# Reworking an antibody Fv against steroid delta-isomerase

An asparagine at the end of a helix marked this site on bacterial steroid delta-isomerase, and two heavy-chain loops of the starting antibody converged on it. All structures and outcomes here were computed, with binding assessed from modelled complexes rather than measured.

Target sequence: MDNTHKIATVHKYVEAFANSDIQLIREIYAEDAVVEDPVGSEPHVGIDAVVRFYEGAFATGARLALTGDVRCAGNAAAFPFKVIMEGIDISPIDVFEFNDAGKVVKMKAYWGG

Starting Fv: VH: EVQLQESGPSLVKPSQTLSLTCSVTGDTSKVNDLSWIRKFPGNKLEYMGYITNADLTGYHPSLKSRISITRDTSKNQHYLQLSSVTTEDTATYYCANGSLSYWGEGTLVTVSA VL: DIVLTQSPATLSVTPGDSVSLSCRASQSVDLALHWYQQKSHESPRLLIKYASELESGIPSRFSGSGSGTDFTLSINSVETEDFGMYFCQQSLEVLPTFGGGTKLEIK

Here is the predicted structure of the unmutated complex.
């Protein structure tokens, strides 16, 4: 998996929050994607559940800001960021796992605990 | 297709408030968050700030004391107010979506005594 | 703030020439660098996203390259409609910044 594609996908994920862009979320994620956010919570399974999750996230008006470099290995990219929202001080690390088509098939968000 | 159109007075006196409207028509789903940008004489672009679909705002630090971005979702309109203007605020003002993919036509505002 | 420095400030060419425009960032922006064209009396038009991804409807004579701090917009065989201003923009920060622009003009 090309690191350029993985890094670009992370920046597109941040862009999706910059315009509350649910169609970009559909382009980023695979049809069978699983999102666990935070790790330990009930996962969102399949693109329809993933879209509903991000619709809820976008309704808060939150923005994301990377706080360090995107780190790539194998079929994965990990990135640190902070959530920009009034009264919130969350600095997660997200990990994207990509399938052979270059779509995110699994996402785990490390925060909350 | 989405269209963004700025409107408002083309001439504002120093110390007054500059007030502009951005109207969004066509495929409004392309503009969920909205940005204001201005271009000074000499072709310098400055990002002024944004408003999210949850009415959260972020402003350029140099403008924070003078700027207000608001919206009316029932009219698909967004508003820029810039108080206490000087001749240095003379610029072409643009609205754009949050990711800066779609831009309005721009409106020239001259600040002159 | 991330400062974007574009060079040259003005580039005078004859239609048919191939050209390269430079954008240098004061710190790494990874791939979060985008290119716009602005012709006289028009709004900015997005050409390239994420350093090298050509926007839909943009002619293939435009291409972009680079990552980190050094980026290039290339125009293979400039056409008369290509004259105008070109800006780079970074989206790494929540509040983006723009380069000072390169004017592409007829020689």
């Amino acid at each position: 998996m090309d690191n350029t594609h993985k890094i670009a996908t992370v920046h597109k994920y941040v862009e999706a929050f910059a315009n509350s862009d649910i169609q970009l979320i559909r382009e980023i994620y695979a049809e069978d994607a699983v999102v666990e956010d935070p790790v330990g919570s009930e996962p969102h399974v399949g693109i329809d559940a993933v879209v509903r999750f991000y619709e809820g996230a976008f309704a808060t008006g939150a923005r994301l800001a990377l706080t360090g470099d995107v780190r790539c290995a194998g079929n994965a990219a990990a990135f640190p960021f902070k959530v920009i929202m009034e009264g919130i001080d969350i600095s997660p690390i997200d990990v994207f796992e990509f399938n052979d088509a270059g779509k995110v098939v699994k996402m785990k968000a490390y925060w909350g605990g | 297709e989405v269209q963004l159109q700025e409107s408002g007075p083309s001439l504002v006196k120093p110390s007054q408030t500059l007030s502009l409207t951005c109207s969004v028509t066509g495929d409004t789903s392309k503009v969920n968050d909205l940005s204001w940008i201005r271009k000074f004489p000499g072709n310098k672009l400055e990002y002024m700030g944004y408003i999210t679909n949850a009415d959260l705002t972020g402003y350029h630090p140099s403008l924070k004391s003078r700027i207000s971005i608001t919206r009316d979702t029932s009219k698909n309109q967004h508003y820029l107010q810039l108080s206490s203007v000087t001749t240095e605020d003379t610029a072409t003002y643009y609205c754009a979506n949050g990711s800066l993919s779609y831009w309005g036509e721009g409106t020239l505002v001259t600040v002159s005594a | 703030d991330i400062v974007l420095t574009q060079s040259p400030a003005t580039l005078s060419v004859t239609p048919g020439d191939s050209v390269s425009l430079s954008c240098r960032a004061s710190q790494s922006v990874d791939l979060a660098l985008h290119w716009y064209q602005q012709k006289s009396h028009e709004s900015p038009r997005l050409l390239i996203k994420y350093a090298s991804e050509l926007e839909s409807g943009i002619p293939s004579r435009f291409s972009g390259s680079g990552s980190g701090t050094d980026f290039t917009l290339s125009i293979n065989s400039v056409e008369t409609e290509d004259f105008g201003m070109y800006f780079c923009q970074q989206s790494l920060e929540v509040l983006p910044t723009f380069g000072g622009g390169t004017k592409l003009e007829i020689k």

Numbering runs sequentially along each chain. Antibody residues carry H: for heavy or L: for light, and target residues have no prefix.

The asparagine, N19, took backbone hydrogen bonds from H:K30, H:D33 and H:G98. H:D33 also formed a salt bridge with R63, while the light chain lay along the helix bearing H11, K12 and E15. This design served as the current lead until a variant displaced it.

## D to N at H:33, L to Y at H:56, G to S at H:98

These mutations were predicted to be highly detrimental to binding. In CDR-H1, the neutral H:N33 still hydrogen-bonded to S20 but gave up the R63 salt bridge. H:Y56 packed against M85 and E86 instead of G61, and H:S98 added a bond to the A18 backbone. L:K49 also lost its pairing with E15. The missing charge pairs may have mattered, but no mutation was isolated.

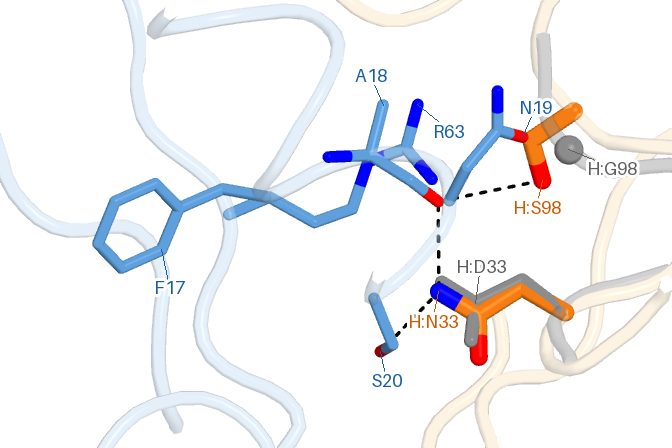
D to N at H:33 and G to S at H:98 near A18, N19, S20 and R63, with old side chains gray, new ones orange and target residues blue. These views use one predicted model apiece and draw its polar contacts as dashes; a bond that most other predictions lack is treated as absent in the text.

## N to Y at H:32, L to D at H:56, A to E at L:32

Predicted affinity worsened sharply. H:N32 had bonded to the N19 and S20 backbone, H:L56 had rested on G61, and L:A32 on H11. The variant could not be placed reliably, so the cost of putting acids at those nonpolar side-chain contacts remained a guess.

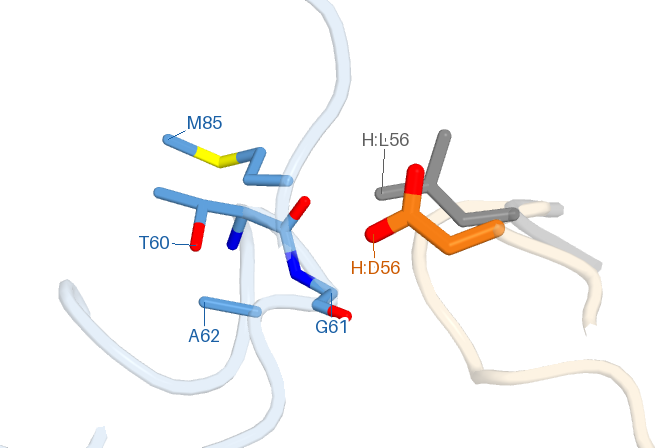
L to D at H:56, overlaid on the earlier pose near T60, G61 and M85.

## N to D at H:32, Y to K at H:50, V to L at L:29

Modelled against the target, this variant showed a large loss in affinity. Its position was too uncertain to read contacts. Charge repulsion was plausible, since an acid would sit near D21 and a lysine replaced the tyrosine lying against R63. L:V29 had only grazed H11.

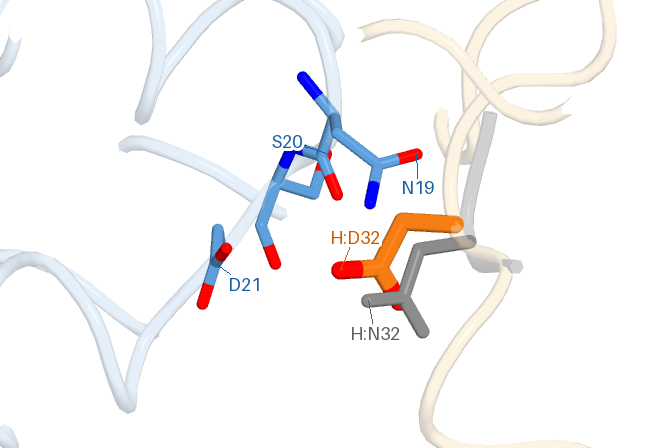
N to D at H:32, overlaid on the earlier pose near N19, S20 and D21.

## N to Y at H:32, T to Q at H:52, N to T at H:53

With these mutations, engagement was expected to be severely impaired. H:N32 and H:N53 had both hydrogen-bonded to S20, and H:T52 had packed against G61. Their replacements made only glancing contact. The antibody shifted, and H:K30 and H:D33 lost their backbone bonds to N19, suggesting that the polar grip on this turn had loosened.

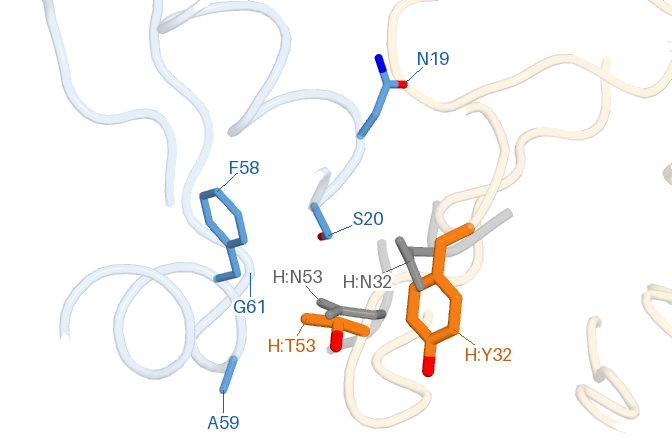
N to Y at H:32 and N to T at H:53 near N19, S20, A59 and G61.

## D to E at H:33, Y to N at H:50, G to K at H:98

This variant was dropped as a far weaker predicted binder. It altered both residues that had met R63 and put a long side chain on the CDR-H3 glycine bonded to N19. No dependable pose emerged to show which change hurt.

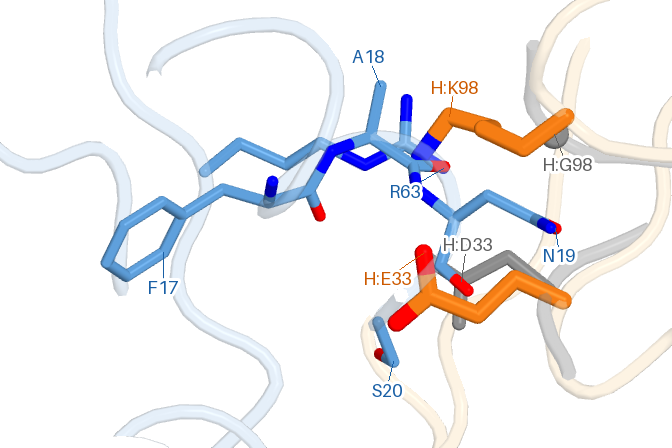
D to E at H:33 and G to K at H:98, overlaid on the earlier pose near A18, N19, S20 and R63.

## N to Q at H:32, L to K at H:56, V to L at L:94

The result was predicted to be a poorer binder than the current lead. L:L94 packed against I84, which valine had only brushed, and H:K56 met T60 instead of G61. The longer amide of H:Q32, however, failed to reproduce the asparagine's hydrogen bonds. The antibody moved, trading the N19 bonds of H:K30 and H:D33 for others from CDR-H3.

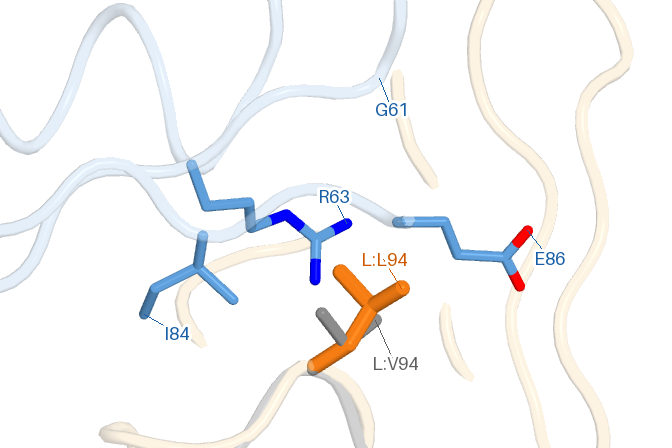
V to L at L:94 near R63, I84 and E86, with the old binder overlaid on the new pose.

## A to K at H:54, D to R at L:30, A to T at L:32

Relative to the current lead, these mutations were expected to harm binding greatly. L:D30 and L:A32 had both contacted H11. In a shifted pose, L:R30 bonded to the T67 backbone and L:T32 merely skimmed L66. H:K54 lay against A59 rather than T60, and CDR-H2 lost its packing on G61. The new contacts apparently did not compensate.

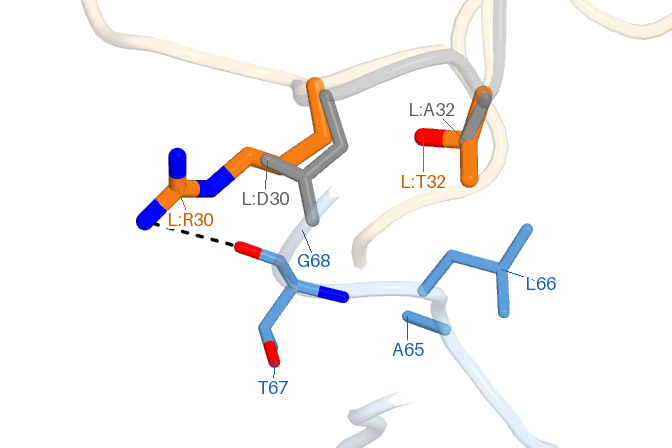
D to R at L:30 and A to T at L:32 near L66, T67 and G68, with the old binder overlaid on the new pose.

## Y to K at H:50, L to I at L:31, L to F at L:92

Computed affinity fell steeply. The light-chain mutations reshaped hydrophobic contacts, those of L:L31 with T4, I7 and A8 and of L:L92 with L66. Lysine again replaced the tyrosine beside R63, a possible repulsion, but the modelled complex was too uncertain to confirm it.

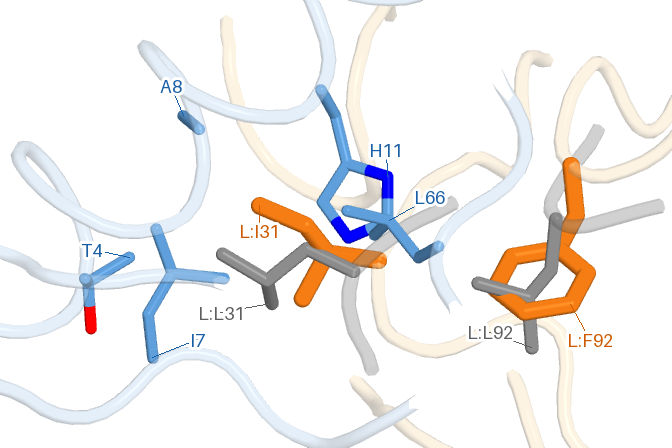
L to I at L:31 and L to F at L:92 near T4, I7, A8, H11 and L66.

## G to S at H:98

Assessed alone, this mutation gave a large predicted loss in affinity. Glycine had bonded to N19 through its backbone, and the serine variant found no convincing placement. Even a small side chain seemed unwelcome here, perhaps through crowding or a restricted loop conformation. That could also account for the earlier variant carrying this serine.

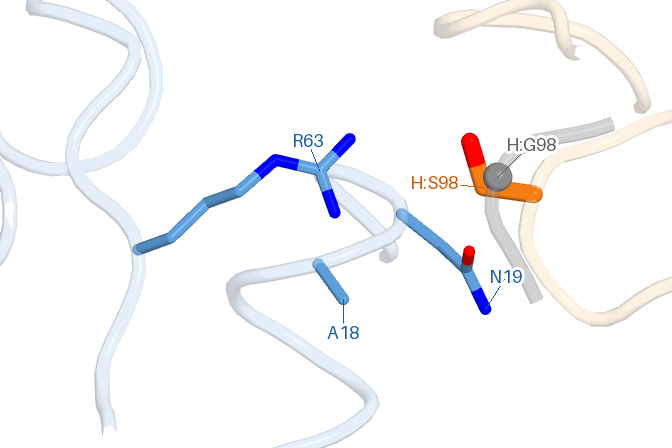
G to S at H:98 near A18, N19 and R63.

## G to K at H:98, Y to W at L:50, L to V at L:92

On taking these mutations, the antibody was expected to engage less well. H:K98 reached the backbone of F17, G61 and A62, but the glycine's backbone bond to N19 disappeared as the pose changed. L:W50 packed against V14 and A65, forfeiting the tyrosine's hydrogen bonds to H11 and E15. L:V92 moved from L66 to K82. The lysine's many contacts did not rescue the combination.

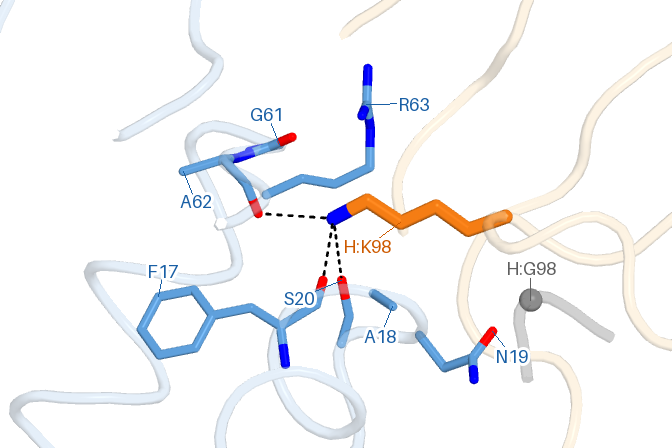
G to K at H:98 near F17, N19, S20, G61, A62 and R63.

## D to G at L:30

This variant was kept as a better predicted binder and became the current lead. The CDR-L1 aspartate had bonded to and packed against H11, whereas glycine only brushed L66 and T67. The antibody resettled, with H:N32 gaining contact with N19, H:L56 meeting T60 and H:Y50 leaving R63. Local contacts did not explain the gain, though removing the side chain may have allowed a better overall fit.

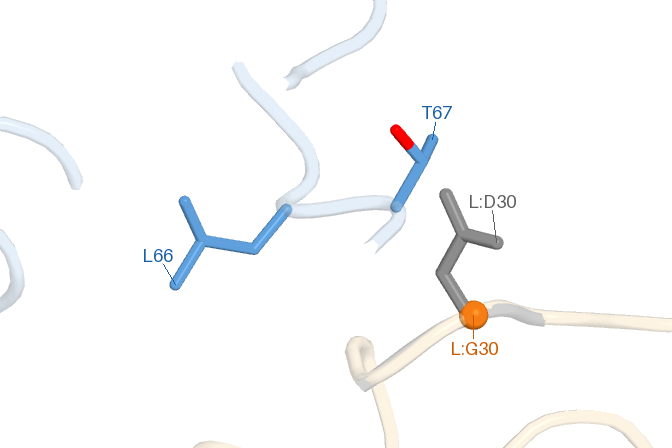
D to G at L:30 near L66 and T67, with the old binder overlaid on the new pose.

## G to R at H:98

Arginine here was predicted to make a much poorer binder than the current lead. It bonded to the G61 backbone but brought its positive charge close to R63, and H:98, H:K30 and H:N32 all lost backbone bonds to N19. Repulsion may have contributed, but since neutral serine had also fared badly, a need for glycine was the simpler inference.

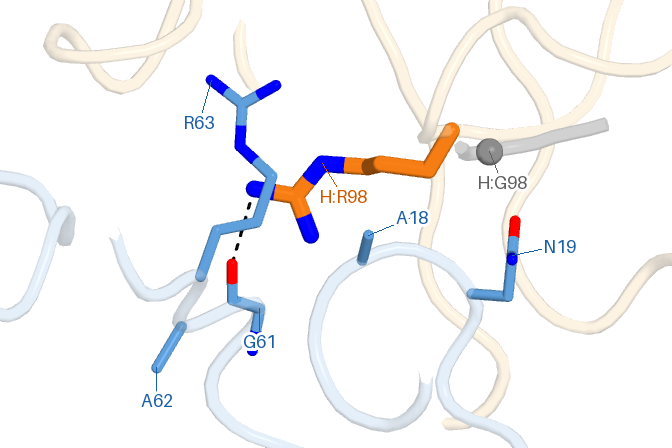
G to R at H:98 near N19, G61 and R63.

## K to R at H:30, D to N at H:33, E to S at L:53

Together these mutations were predicted to benefit binding, and all were carried into the current lead. H:R30 exchanged a backbone bond to N19 for a salt bridge with D21. H:N33 kept the S20 bond and bonded to the A18 backbone. The aspartate it replaced no longer paired with R63 in this lead, so removing the charge probably cost little. L:S53 retained the glutamate's hydrogen bond to H11, while L:K49 lost E15. Credit could not be divided among the mutations.

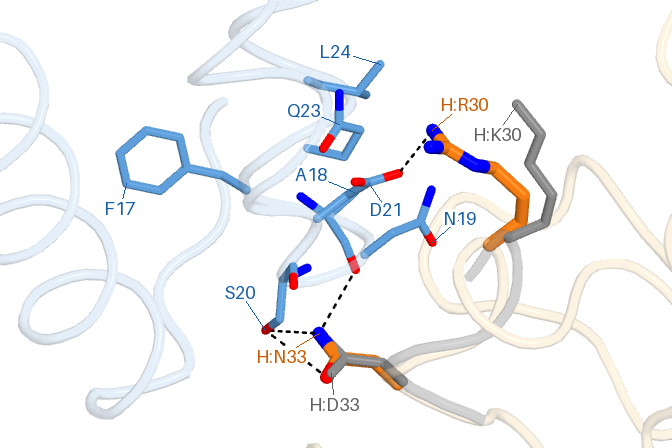
D to N at H:33 and K to R at H:30 near A18, N19, S20 and D21.

## S to Y at H:99, L to Y at L:31, V to K at L:94

Modelled affinity declined. L:Y31 kept the leucine's backbone pairing with L66 and added a hydrogen bond to D69, while L:K94 traded packing on I84 and M85 for a salt bridge with E86. H:Y99 rested against E15 and A18 but lost the serine's hydrogen bonds to E15 and N19, and L:S91 released R63. Those losses may have outweighed the additions.

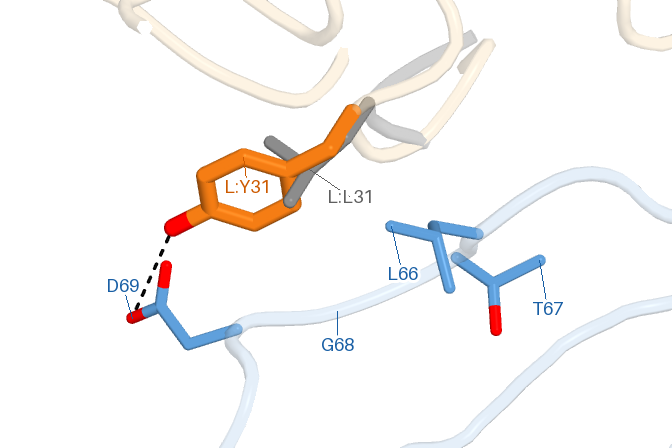
L to Y at L:31 near L66, T67, G68 and D69.

## N to R at H:32, S to D at L:91, L to G at L:92

Against the target, this variant showed a predicted gain in affinity and became the current lead. H:R32 kept the bond to the S20 backbone and reached E55 to form a salt bridge, while H:R30 gained another with E27. In CDR-L3, L:D91 preserved the backbone bond to R63, and L:G92 replaced packing on K82 with a backbone hydrogen bond. Better charge matching was a plausible cause, though no mutation was tested alone.

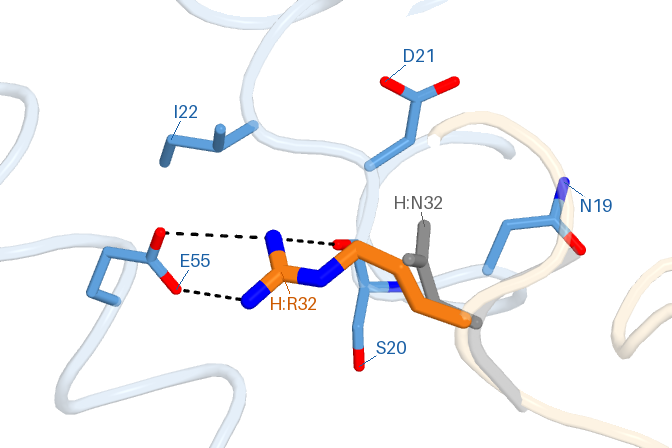
N to R at H:32 near N19, S20, D21 and E55.

## The resulting design

That variant was the best overall and was predicted to bind far better than the start, with a confidently modelled interface.

Final Fv: VH: EVQLQESGPSLVKPSQTLSLTCSVTGDTSRVRNLSWIRKFPGNKLEYMGYITNADLTGYHPSLKSRISITRDTSKNQHYLQLSSVTTEDTATYYCANGSLSYWGEGTLVTVSA VL: DIVLTQSPATLSVTPGDSVSLSCRASQSVGLALHWYQQKSHESPRLLIKYASSLESGIPSRFSGSGSGTDFTLSINSVETEDFGMYFCQQDGEVLPTFGGGTKLEIK

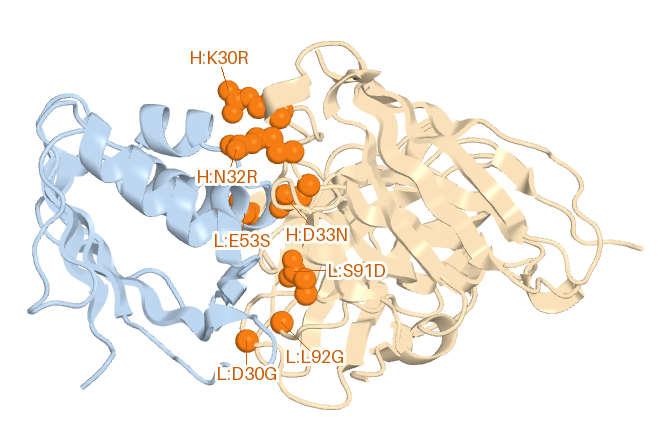
The final complex, with the target pale blue, the binder pale orange and side chains that differ from the start as orange spheres.

## What the predictions favored

The predictions favored a close polar grip on A18, N19 and S20, supplied by asparagine at H:33, glycine at H:98 and serine at H:99. Arginines at H:30 and H:32 suited the neighboring acids D21, E27 and E55, although both arrived alongside other mutations.

The light chain held R63, L66 and K82 largely through backbone bonds from L:31 and L:91 to L:94. Glycine at L:30 was the only isolated improvement. L:Y50 covered H11, V14 and L66, L:S53 bonded to H11, and L:K49 again paired with E15.

The clearest thing to avoid was a side chain at H:98. More tentatively, the models disfavored lysine at H:50 near R63, an aromatic at H:99, and replacements at H:32 that gave up the S20 backbone bond.